# Changes to a nanobody against a plasmid stabilization protein

The target is a plasmid stabilization protein from the Parcubacteria group.

Target sequence: MRIFFDNKFIKDFKKLPRETHEDTDRLLALVKEDPFHSLLHTKKLGGPLAGLYSFRVKEYRVLFRIEKPDTVFLIEIGNRKDIYKK

Starting nanobody, numbered sequentially rather than by an antibody scheme: EVQLVESGGGLVQAGGFLRLSCELRGSTLDNYAMAWFRQAPGKEREFVAGMYFYTLSPEFVKGRFTISRDNAKSTVYLQMSSLKPEDTAIYFCARREGGYLTIFDESYDYWGRGTQVTVSS

Predicted complex (target, then binder):
């Protein structure tokens, strides 16, 4: 599994608390095994966000897409109340 | 005792390629997160690529830089292609003692001295 991240993701991620960084890094190891691993609580998104997914990190959400073969692209991270507003 | 030695930097024309090597001495590559960072003059150090049993990279290197390793030689590589003047930087190899692969340089415990990459137009 290859994981890539957008500049927007990293810019926002750096602003988050250190414990969220460690939690996110741990969850990325699960994404490598299976983006739908039960501990991720992955949600398939619809409407204007159709084709995207999210996984949970406490009150935050990571927006991502899956590209074949076995590539994940991290788009954005933010609070659950803001992350879905596009 | 653990020592990281980077090599393979140099001067190259835009559009060219280089292969950086990071030899790990005093230990093996097994079960350690390894990463490449770079620092251009006047800029903060930035994550370029990392490897554990999966790879992690920013989008700006996607399709241009590839991280790989040779466990028998205890060496990590950064294959760089389609080089641009903005890739000019000192490239550092780093190892994290324990934990997952991370983009944050402060989480890495061992560092090489770096190798200079200069891309001219």
């Amino acid at each position: 599994m290859r994981i890539f991240f957008d500049n927007k993701f990293i810019k926002d991620f750096k602003k988050l608390p250190r414990e969220t960084h460690e939690d996110t890094d741990r969850l990325l190891a699960l994404v490598k095994e299976d983006p739908f691993h039960s501990l991720l609580h992955t949600k398939k998104l619809g409407g204007p966000l159709a084709g995207l997914y999210s996984f949970r990190v406490k009150e935050y959400r990571v927006l991502f897409r899956i590209e074949k073969p076995d590539t994940v692209f991290l788009i954005e991270i933010g609070n659950r109340k803001d992350i879905y507003k596009k | 005792e653990v020592q990281l030695v980077e090599s393979g930097g140099g001067l190259v024309q835009a559009g060219g390629f280089l292969r950086l090597s990071c030899e790990l001495r005093g230990s093996t590559l097994d079960n350690y997160a390894m990463a490449w960072f770079r620092q251009a003059p006047g800029k903060e150090r930035e994550f370029v690529a990392g490897m554990y049993f999966y790879t992690l990279s920013p989008e700006f290197v996607k399709g241009r830089f590839t991280i790989s390793r040779d466990n028998a030689k205890s060496t990590v590589y950064l294959q760089m292609s389609s080089l641009k003047p903005e890739d000019t930087a000192i490239y550092f190899c780093a190892r994290r003692e324990g934990g997952y692969l991370t983009i944050f340089d402060e989480s890495y415990d061992y560092w090489g001295r770096g190798t200079q990459v200069t891309v001219s137009s």

Nothing here is measured in a lab: every structure is predicted, and each outcome is a computed judgment of the interface.

Trial 1. Changing the binder's Tyr100 to Phe, in CDR3, makes predicted affinity fall. The tyrosine lies against the target's Asp25, Arg26 and Ala29. Only a hydroxyl is removed, but the variant cannot be placed reliably on the target, so there are no new contacts to explain the loss.

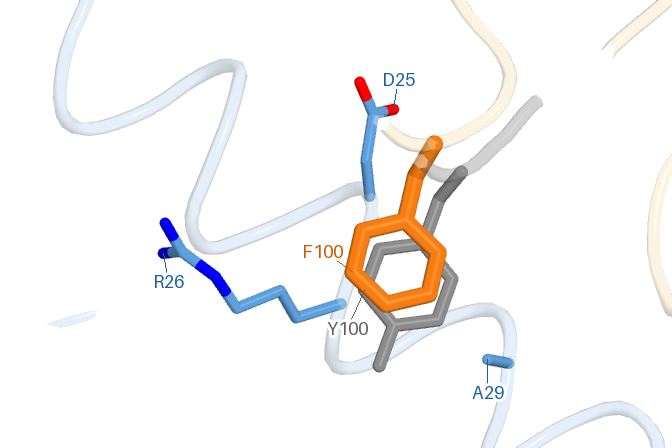
Tyr100 to Phe, with the old side chain gray, the new one orange, and target Asp25, Arg26 and Ala29 blue. Dashes in these pictures mark polar contacts in a single prediction; only those that persist from model to model count as bonds in the text.

Trial 2. With Phe53 to Trp in CDR2, the nanobody is predicted to bind more weakly. Phe53 rests on Lys32 in a target helix, whereas the variant's position is uncertain. The larger ring may be hard to accommodate there.

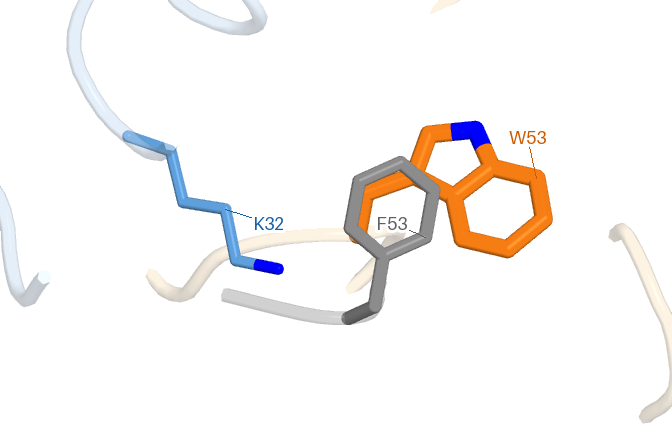
Phe53 to Trp beside target Lys32.

Trial 3. The change is Phe104 to Arg in CDR3, and predicted affinity falls. Phe104 sits among the target's Phe13, Lys14 and His21. No dependable model of the variant emerges, but a positive charge plausibly makes a poor neighbor for an aromatic ring and a lysine.

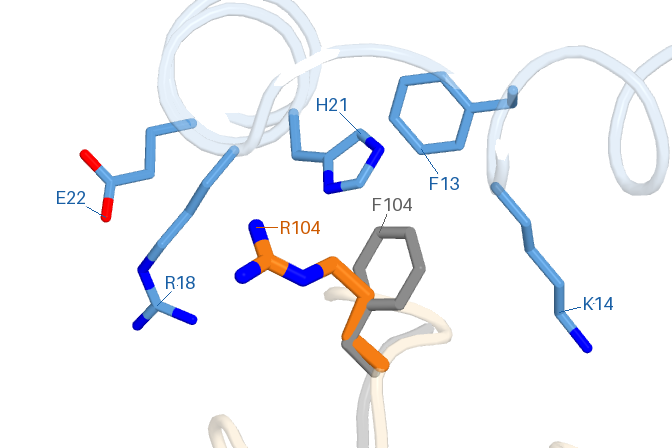
Phe104 to Arg, overlaid on the earlier pose, near target Phe13, Lys14 and His21.

Trial 4. Leu56 to Lys and Ser57 to Arg, both in CDR2, give a design predicted to bind more weakly. Leu56 touches Ile3 and Phe5 on a target strand, and Ser57 pairs its backbone with theirs. The new contacts are unresolved, though long, charged side chains probably suit this nonpolar strand poorly.

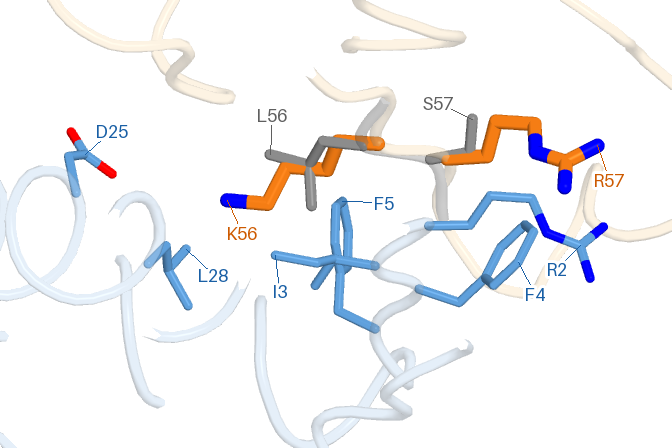
Leu56 to Lys and Ser57 to Arg, overlaid on the earlier pose, along target Ile3, Phe4 and Phe5.

Trial 5. When the binder's Tyr100 is changed to Trp, predicted affinity falls. Whether the indole keeps the contacts with target Asp25, Arg26 and Ala29 is unclear, since the complex is not modelled with confidence. Neither Phe nor Trp stands in for this tyrosine.

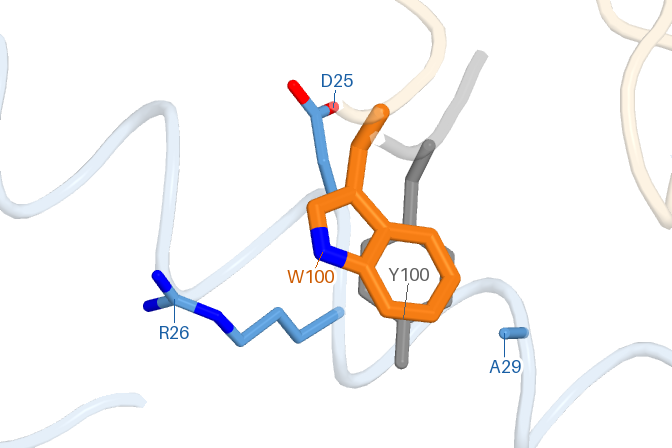
Tyr100 to Trp near target Asp25, Arg26 and Ala29.

Trial 6. A variant combining Pro58 to Ala, Tyr100 to Gly and Ser107 to Asp is predicted to bind more weakly. It removes the proline ring from target Phe5 and the tyrosine ring from around target Asp25; Ser107 only grazes target Arg18. With three changes and no reliable placement, the cause is open. The starting nanobody remains the best design so far.

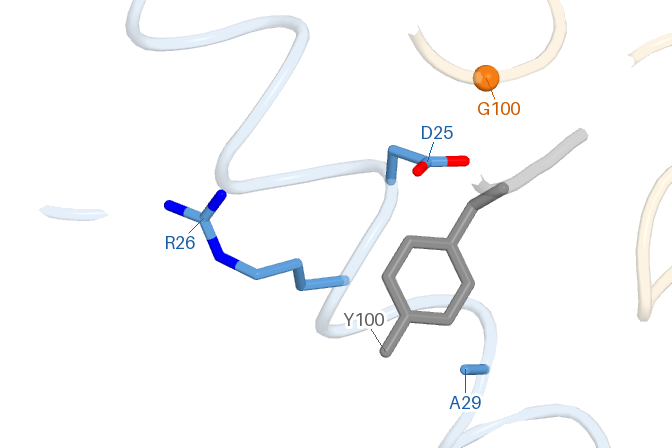
Tyr100 to Gly near target Asp25, Arg26 and Ala29.

Trial 7. Tyr52 to Arg, Phe53 to Leu and Thr55 to Glu come together in CDR2, and predicted affinity rises sharply. Where Tyr52 has no steady partner, Arg52 forms a salt bridge with target Asp25. Position 55 trades a backbone hydrogen bond to target Ile3 for a salt bridge with target Lys32, while position 53 shifts from that lysine to Ala29.

The binder's Tyr54 now touches and hydrogen-bonds to Asp25, as its Thr102 stops bonding there, and its Tyr100 leaves target Arg26 and Ala29 for His21. Matching the helix's charges is a plausible cause, though no single change can be credited. All three are carried forward.

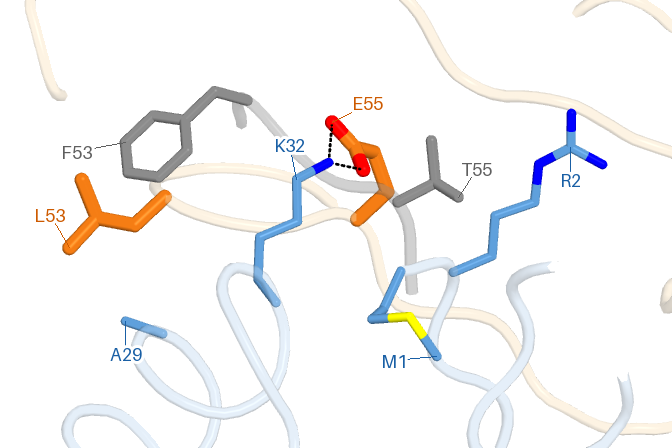
Thr55 to Glu and Phe53 to Leu with target Met1, Arg2, Ala29 and Lys32.

Trial 8. With Leu56 to Arg, Ser57 to Gly and Phe104 to Gln, the binder is predicted to bind far more weakly than the best design so far. Polar groups replace both the leucine on target Ile3 and Phe5 and the ring on target Lys14 and His21. The variant has no trustworthy pose, but lost nonpolar packing is a reasonable guess.

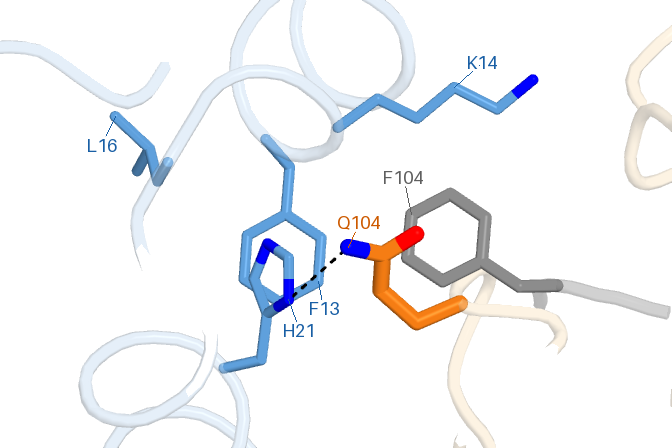
Phe104 to Gln among target Phe13, Lys14, Leu16 and His21.

Trial 9. This trial changes Leu29 to Phe, Leu53 to Phe and Pro58 to Ala; predicted affinity falls steeply. Leu29, in CDR1, has no lasting target contact, while Leu53 meets target Ala29 and Pro58 meets target Phe5. The new arrangement is uncertain. Ala58 has now appeared in two losses, though never alone.

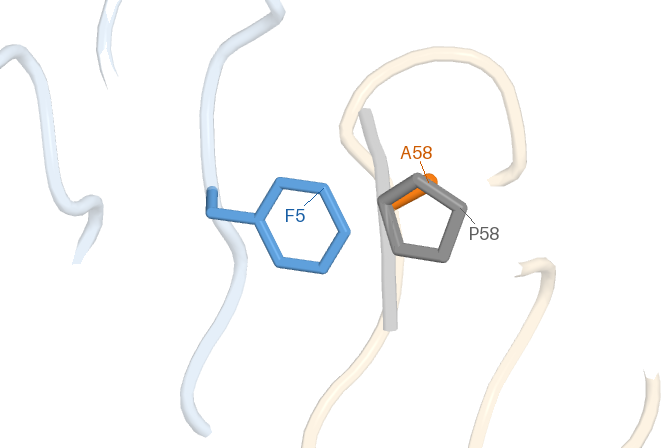
Pro58 to Ala beside target Phe5.

Trial 10. Tyr100 to Gly, now made alone, gives a nanobody predicted to bind more tightly. The tyrosine presses on target His21, Glu22 and Asp25, whereas glycine only brushes the last two, and the binder's Arg52 loses its salt bridge to Asp25. Lost contacts do not explain a gain; perhaps glycine lets CDR3 settle more easily against the helix. The change is kept, although it was part of a loss in trial 6, with different companions and the original CDR2.

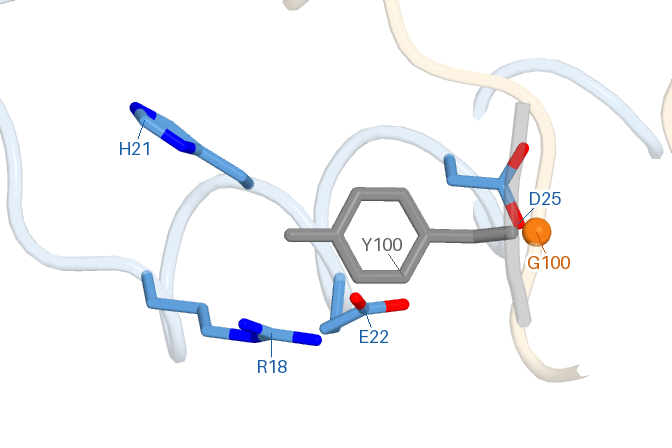
Tyr100 to Gly with target Arg18, His21, Glu22 and Asp25.

Trial 11. At the next position, Leu101 to Gly makes predicted affinity fall sharply. Leu101 hydrogen-bonds through its backbone to target Asp25, while Gly101 merely skims the helix. The Arg52 salt bridge returns, but the binder's Ile103 loses target Phe5 and Ile10, and its Phe104 loses target Lys14. Another glycine may leave the loop too loose to hold these residues in place.

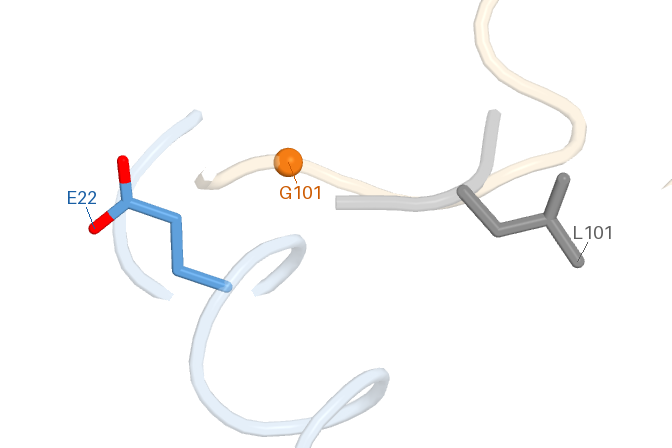
Leu101 to Gly near target Glu22, with the old binder overlaid on the new pose.

Trial 12. After Tyr54 to Leu, Glu55 to Asn and Phe104 to Pro, the design is predicted to bind much more weakly. Tyr54 spans target Ile3, Asp25, Leu28, Ala29 and Lys32, and leucine cannot supply its hydrogen bond to Asp25. Asparagine lacks the charge to pair with Lys32, and proline offers target Phe13, Lys14 and His21 less surface. Any of these could matter, as no clear pose is found.

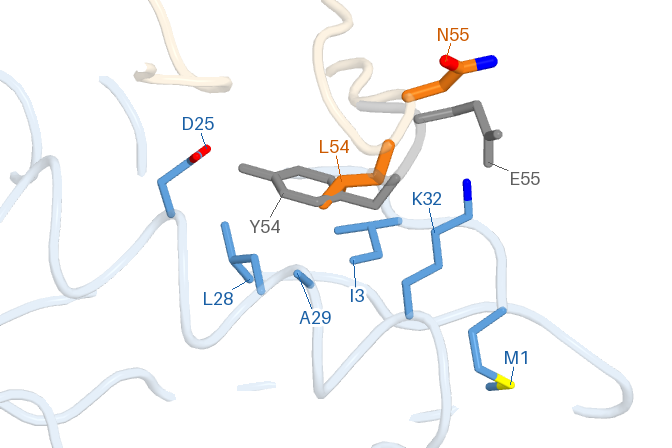
Tyr54 to Leu and Glu55 to Asn with target Ile3, Asp25, Leu28, Ala29 and Lys32.

Trial 13. The changes are Glu55 to Tyr, Pro58 to Tyr and Leu101 to Arg, and predicted affinity falls a long way. Target Lys32 loses its charged partner, a bulky ring replaces the proline on target Phe5, and the residue bonded to target Asp25 is altered. The modelled complex is too uncertain to separate these effects.

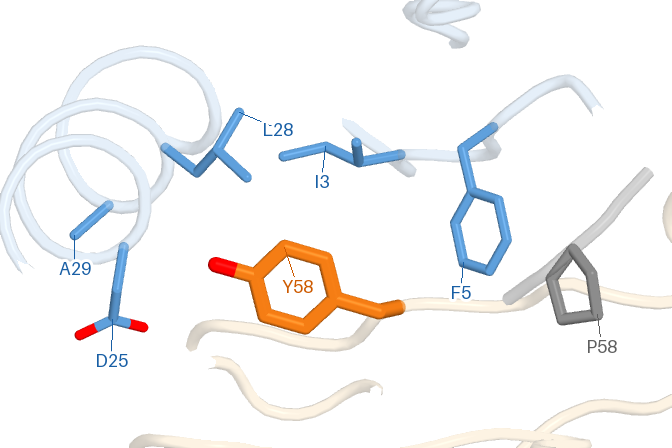
Pro58 to Tyr, overlaid on the earlier pose, with target Ile3, Phe5, Asp25 and Leu28.

Trial 14. With Thr102 to Ser and Ile103 to Pro in CDR3, predicted affinity rises. Neither residue at 102 holds a steady contact. Pro103 keeps target Phe5 and Ile10 and touches Phe13 in place of Lys14. The binder's Gly100 gains a backbone hydrogen bond to target Glu22, its Phe104 reaches target Ile10, and its Lys62 reaches target Phe73. Proline may fix the loop in a useful shape, though serine's share is unknown. Both changes are carried forward.

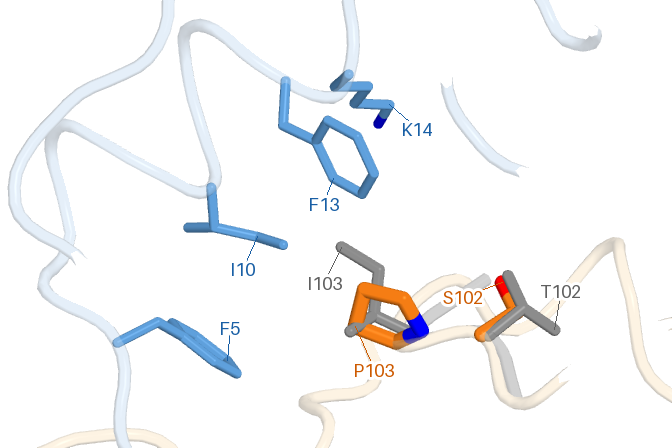
Thr102 to Ser and Ile103 to Pro with target Phe5, Ile10, Phe13 and Lys14.

Trial 15. Leu56 to Met, Ser57 to Thr and Phe104 to Ile yield a binder predicted to bind far more weakly. Thr57 preserves the backbone pairing with the target strand. Met56, however, keeps target Phe5 but loses Ile3, and Ile104 keeps target Phe13 and Lys14 but loses Ile10 and His21. Both replacements are nonpolar, which suggests that shape matters as well as hydrophobicity.

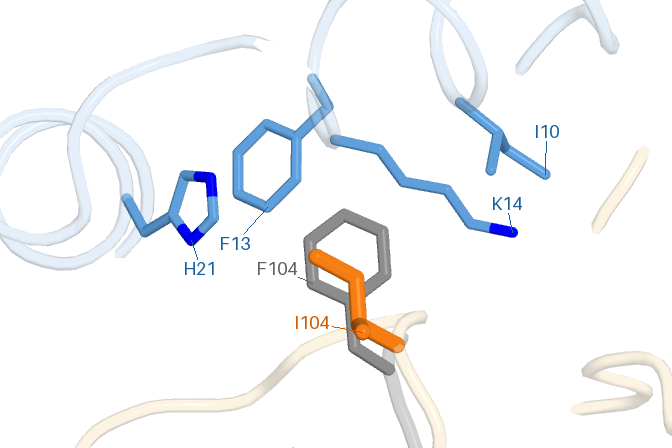
Phe104 to Ile among target Ile10, Phe13, Lys14 and His21.

Trial 16. Shortening the binder's Glu59 to Asp leaves predicted affinity about the same. The backbone bond to target Phe5, the contact with Phe73 and the nearby like charge of Asp6 all persist. The salt bridge to target Arg65 disappears, so it seems to contribute little. Glu59 stays.

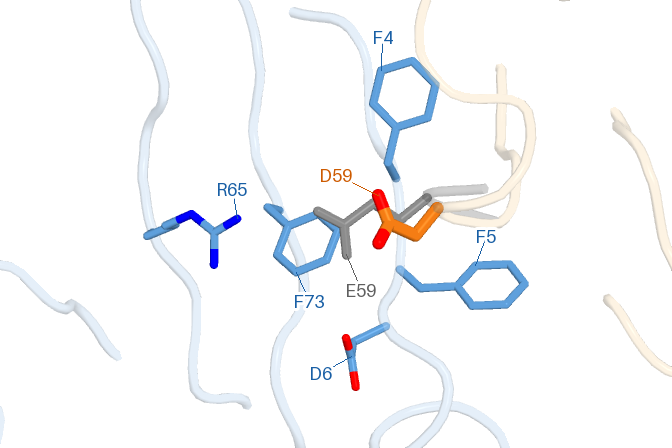
Glu59 to Asp with target Phe5, Asp6, Arg65 and Phe73.

Trial 17. Carrying Ser57 to Gly and Phe104 to Leu, the nanobody is predicted to bind about as tightly as before. Gly57 still pairs with the target backbone, and the binder's Val61 takes over its contact with target Phe4. Leu104 loses target His21 but, unlike isoleucine, retains Ile10 along with Phe13 and Lys14, which may be enough. Neither change is kept.

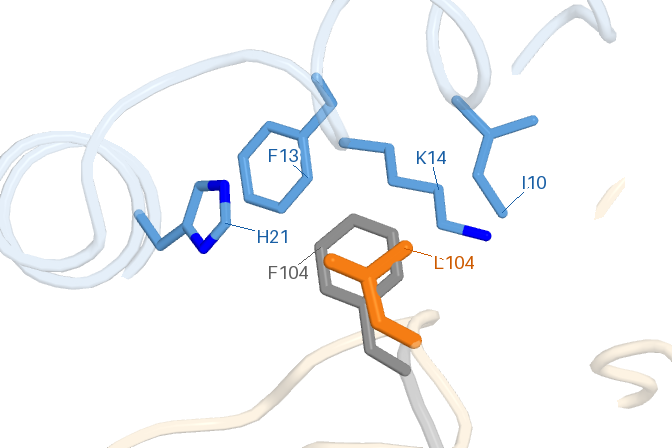
Phe104 to Leu among target Ile10, Phe13, Lys14 and His21.

Trial 18. Tyr54 to Phe, Glu59 to Leu and Leu101 to Tyr together make predicted affinity fall steeply. Phe54 lacks the hydroxyl for bonding to target Asp25, Leu59 cannot pair with target Arg65, and Tyr101 adds bulk to CDR3. The variant cannot be positioned reliably. Since the Arg65 bridge looks dispensable in trial 16, its loss alone is an unlikely explanation.

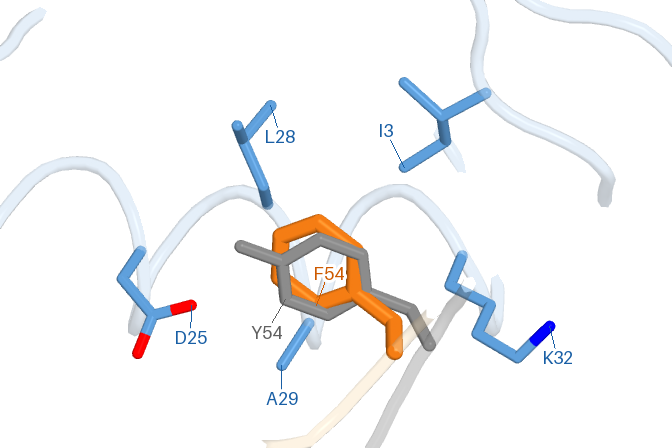
Tyr54 to Phe with target Ile3, Asp25, Leu28, Ala29 and Lys32.

Trial 19. A design with Ser57 to Pro, Gly100 to Trp and Phe104 to Tyr is predicted to bind much more weakly. Proline has no backbone NH for pairing with the target strand, tryptophan restores bulk near target Glu22, and tyrosine brings a hydroxyl toward target Ile10 and Phe13. Without a credible pose, each is only a possible cause, and the changes are dropped.

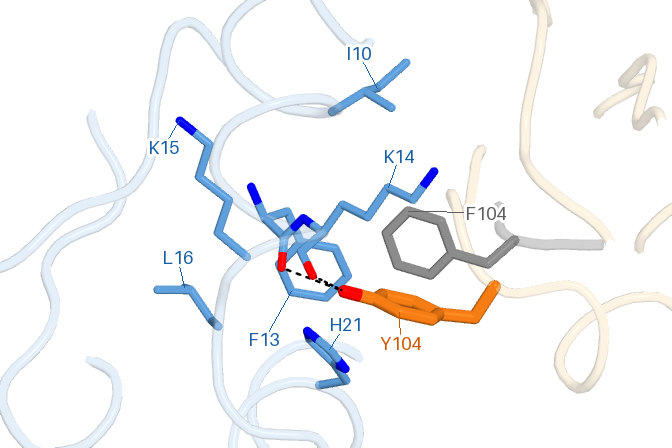
Phe104 to Tyr among target Ile10, Phe13, Lys14 and His21.

The best design overall comes from trial 14 and is predicted, with a confidently modelled interface, to bind far more tightly than the start. It carries Tyr52 to Arg, Phe53 to Leu, Thr55 to Glu, Tyr100 to Gly, Thr102 to Ser and Ile103 to Pro.

Final sequence: EVQLVESGGGLVQAGGFLRLSCELRGSTLDNYAMAWFRQAPGKEREFVAGMRLYELSPEFVKGRFTISRDNAKSTVYLQMSSLKPEDTAIYFCARREGGGLSPFDESYDYWGRGTQVTVSS

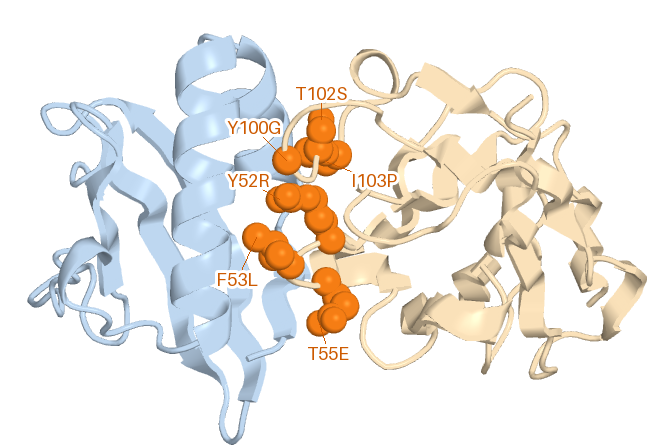
The final complex, with the target pale blue, the binder pale orange, and side chains that differ from the start as orange spheres.

Against this target, the predictions favor a binder whose backbone at 57 and 59 pairs with the target strand from Ile3 to Phe5, while binder Phe47, Leu56 and Pro58 cover that strand's nonpolar side chains. Along the target helix, they favor binder Tyr54 bonding to Asp25, Leu53 on Ala29, and opposite charges: binder Glu55 facing Lys32 and binder Arg96 facing Glu22. In CDR3, they favor Gly100 and Leu101 offering backbone bonds to the target's acids, followed by Pro103 and a Phe, or possibly Leu, at 104 against target Ile10 and Phe13.

The predictions disfavor arginine at 104, glycine at 101 and, in the starting design, tryptophan at 53 or 100. Less firmly, because the changes come in groups, they argue against positive charge at 56, proline at 57, and replacing Tyr54, Glu55 or Pro58.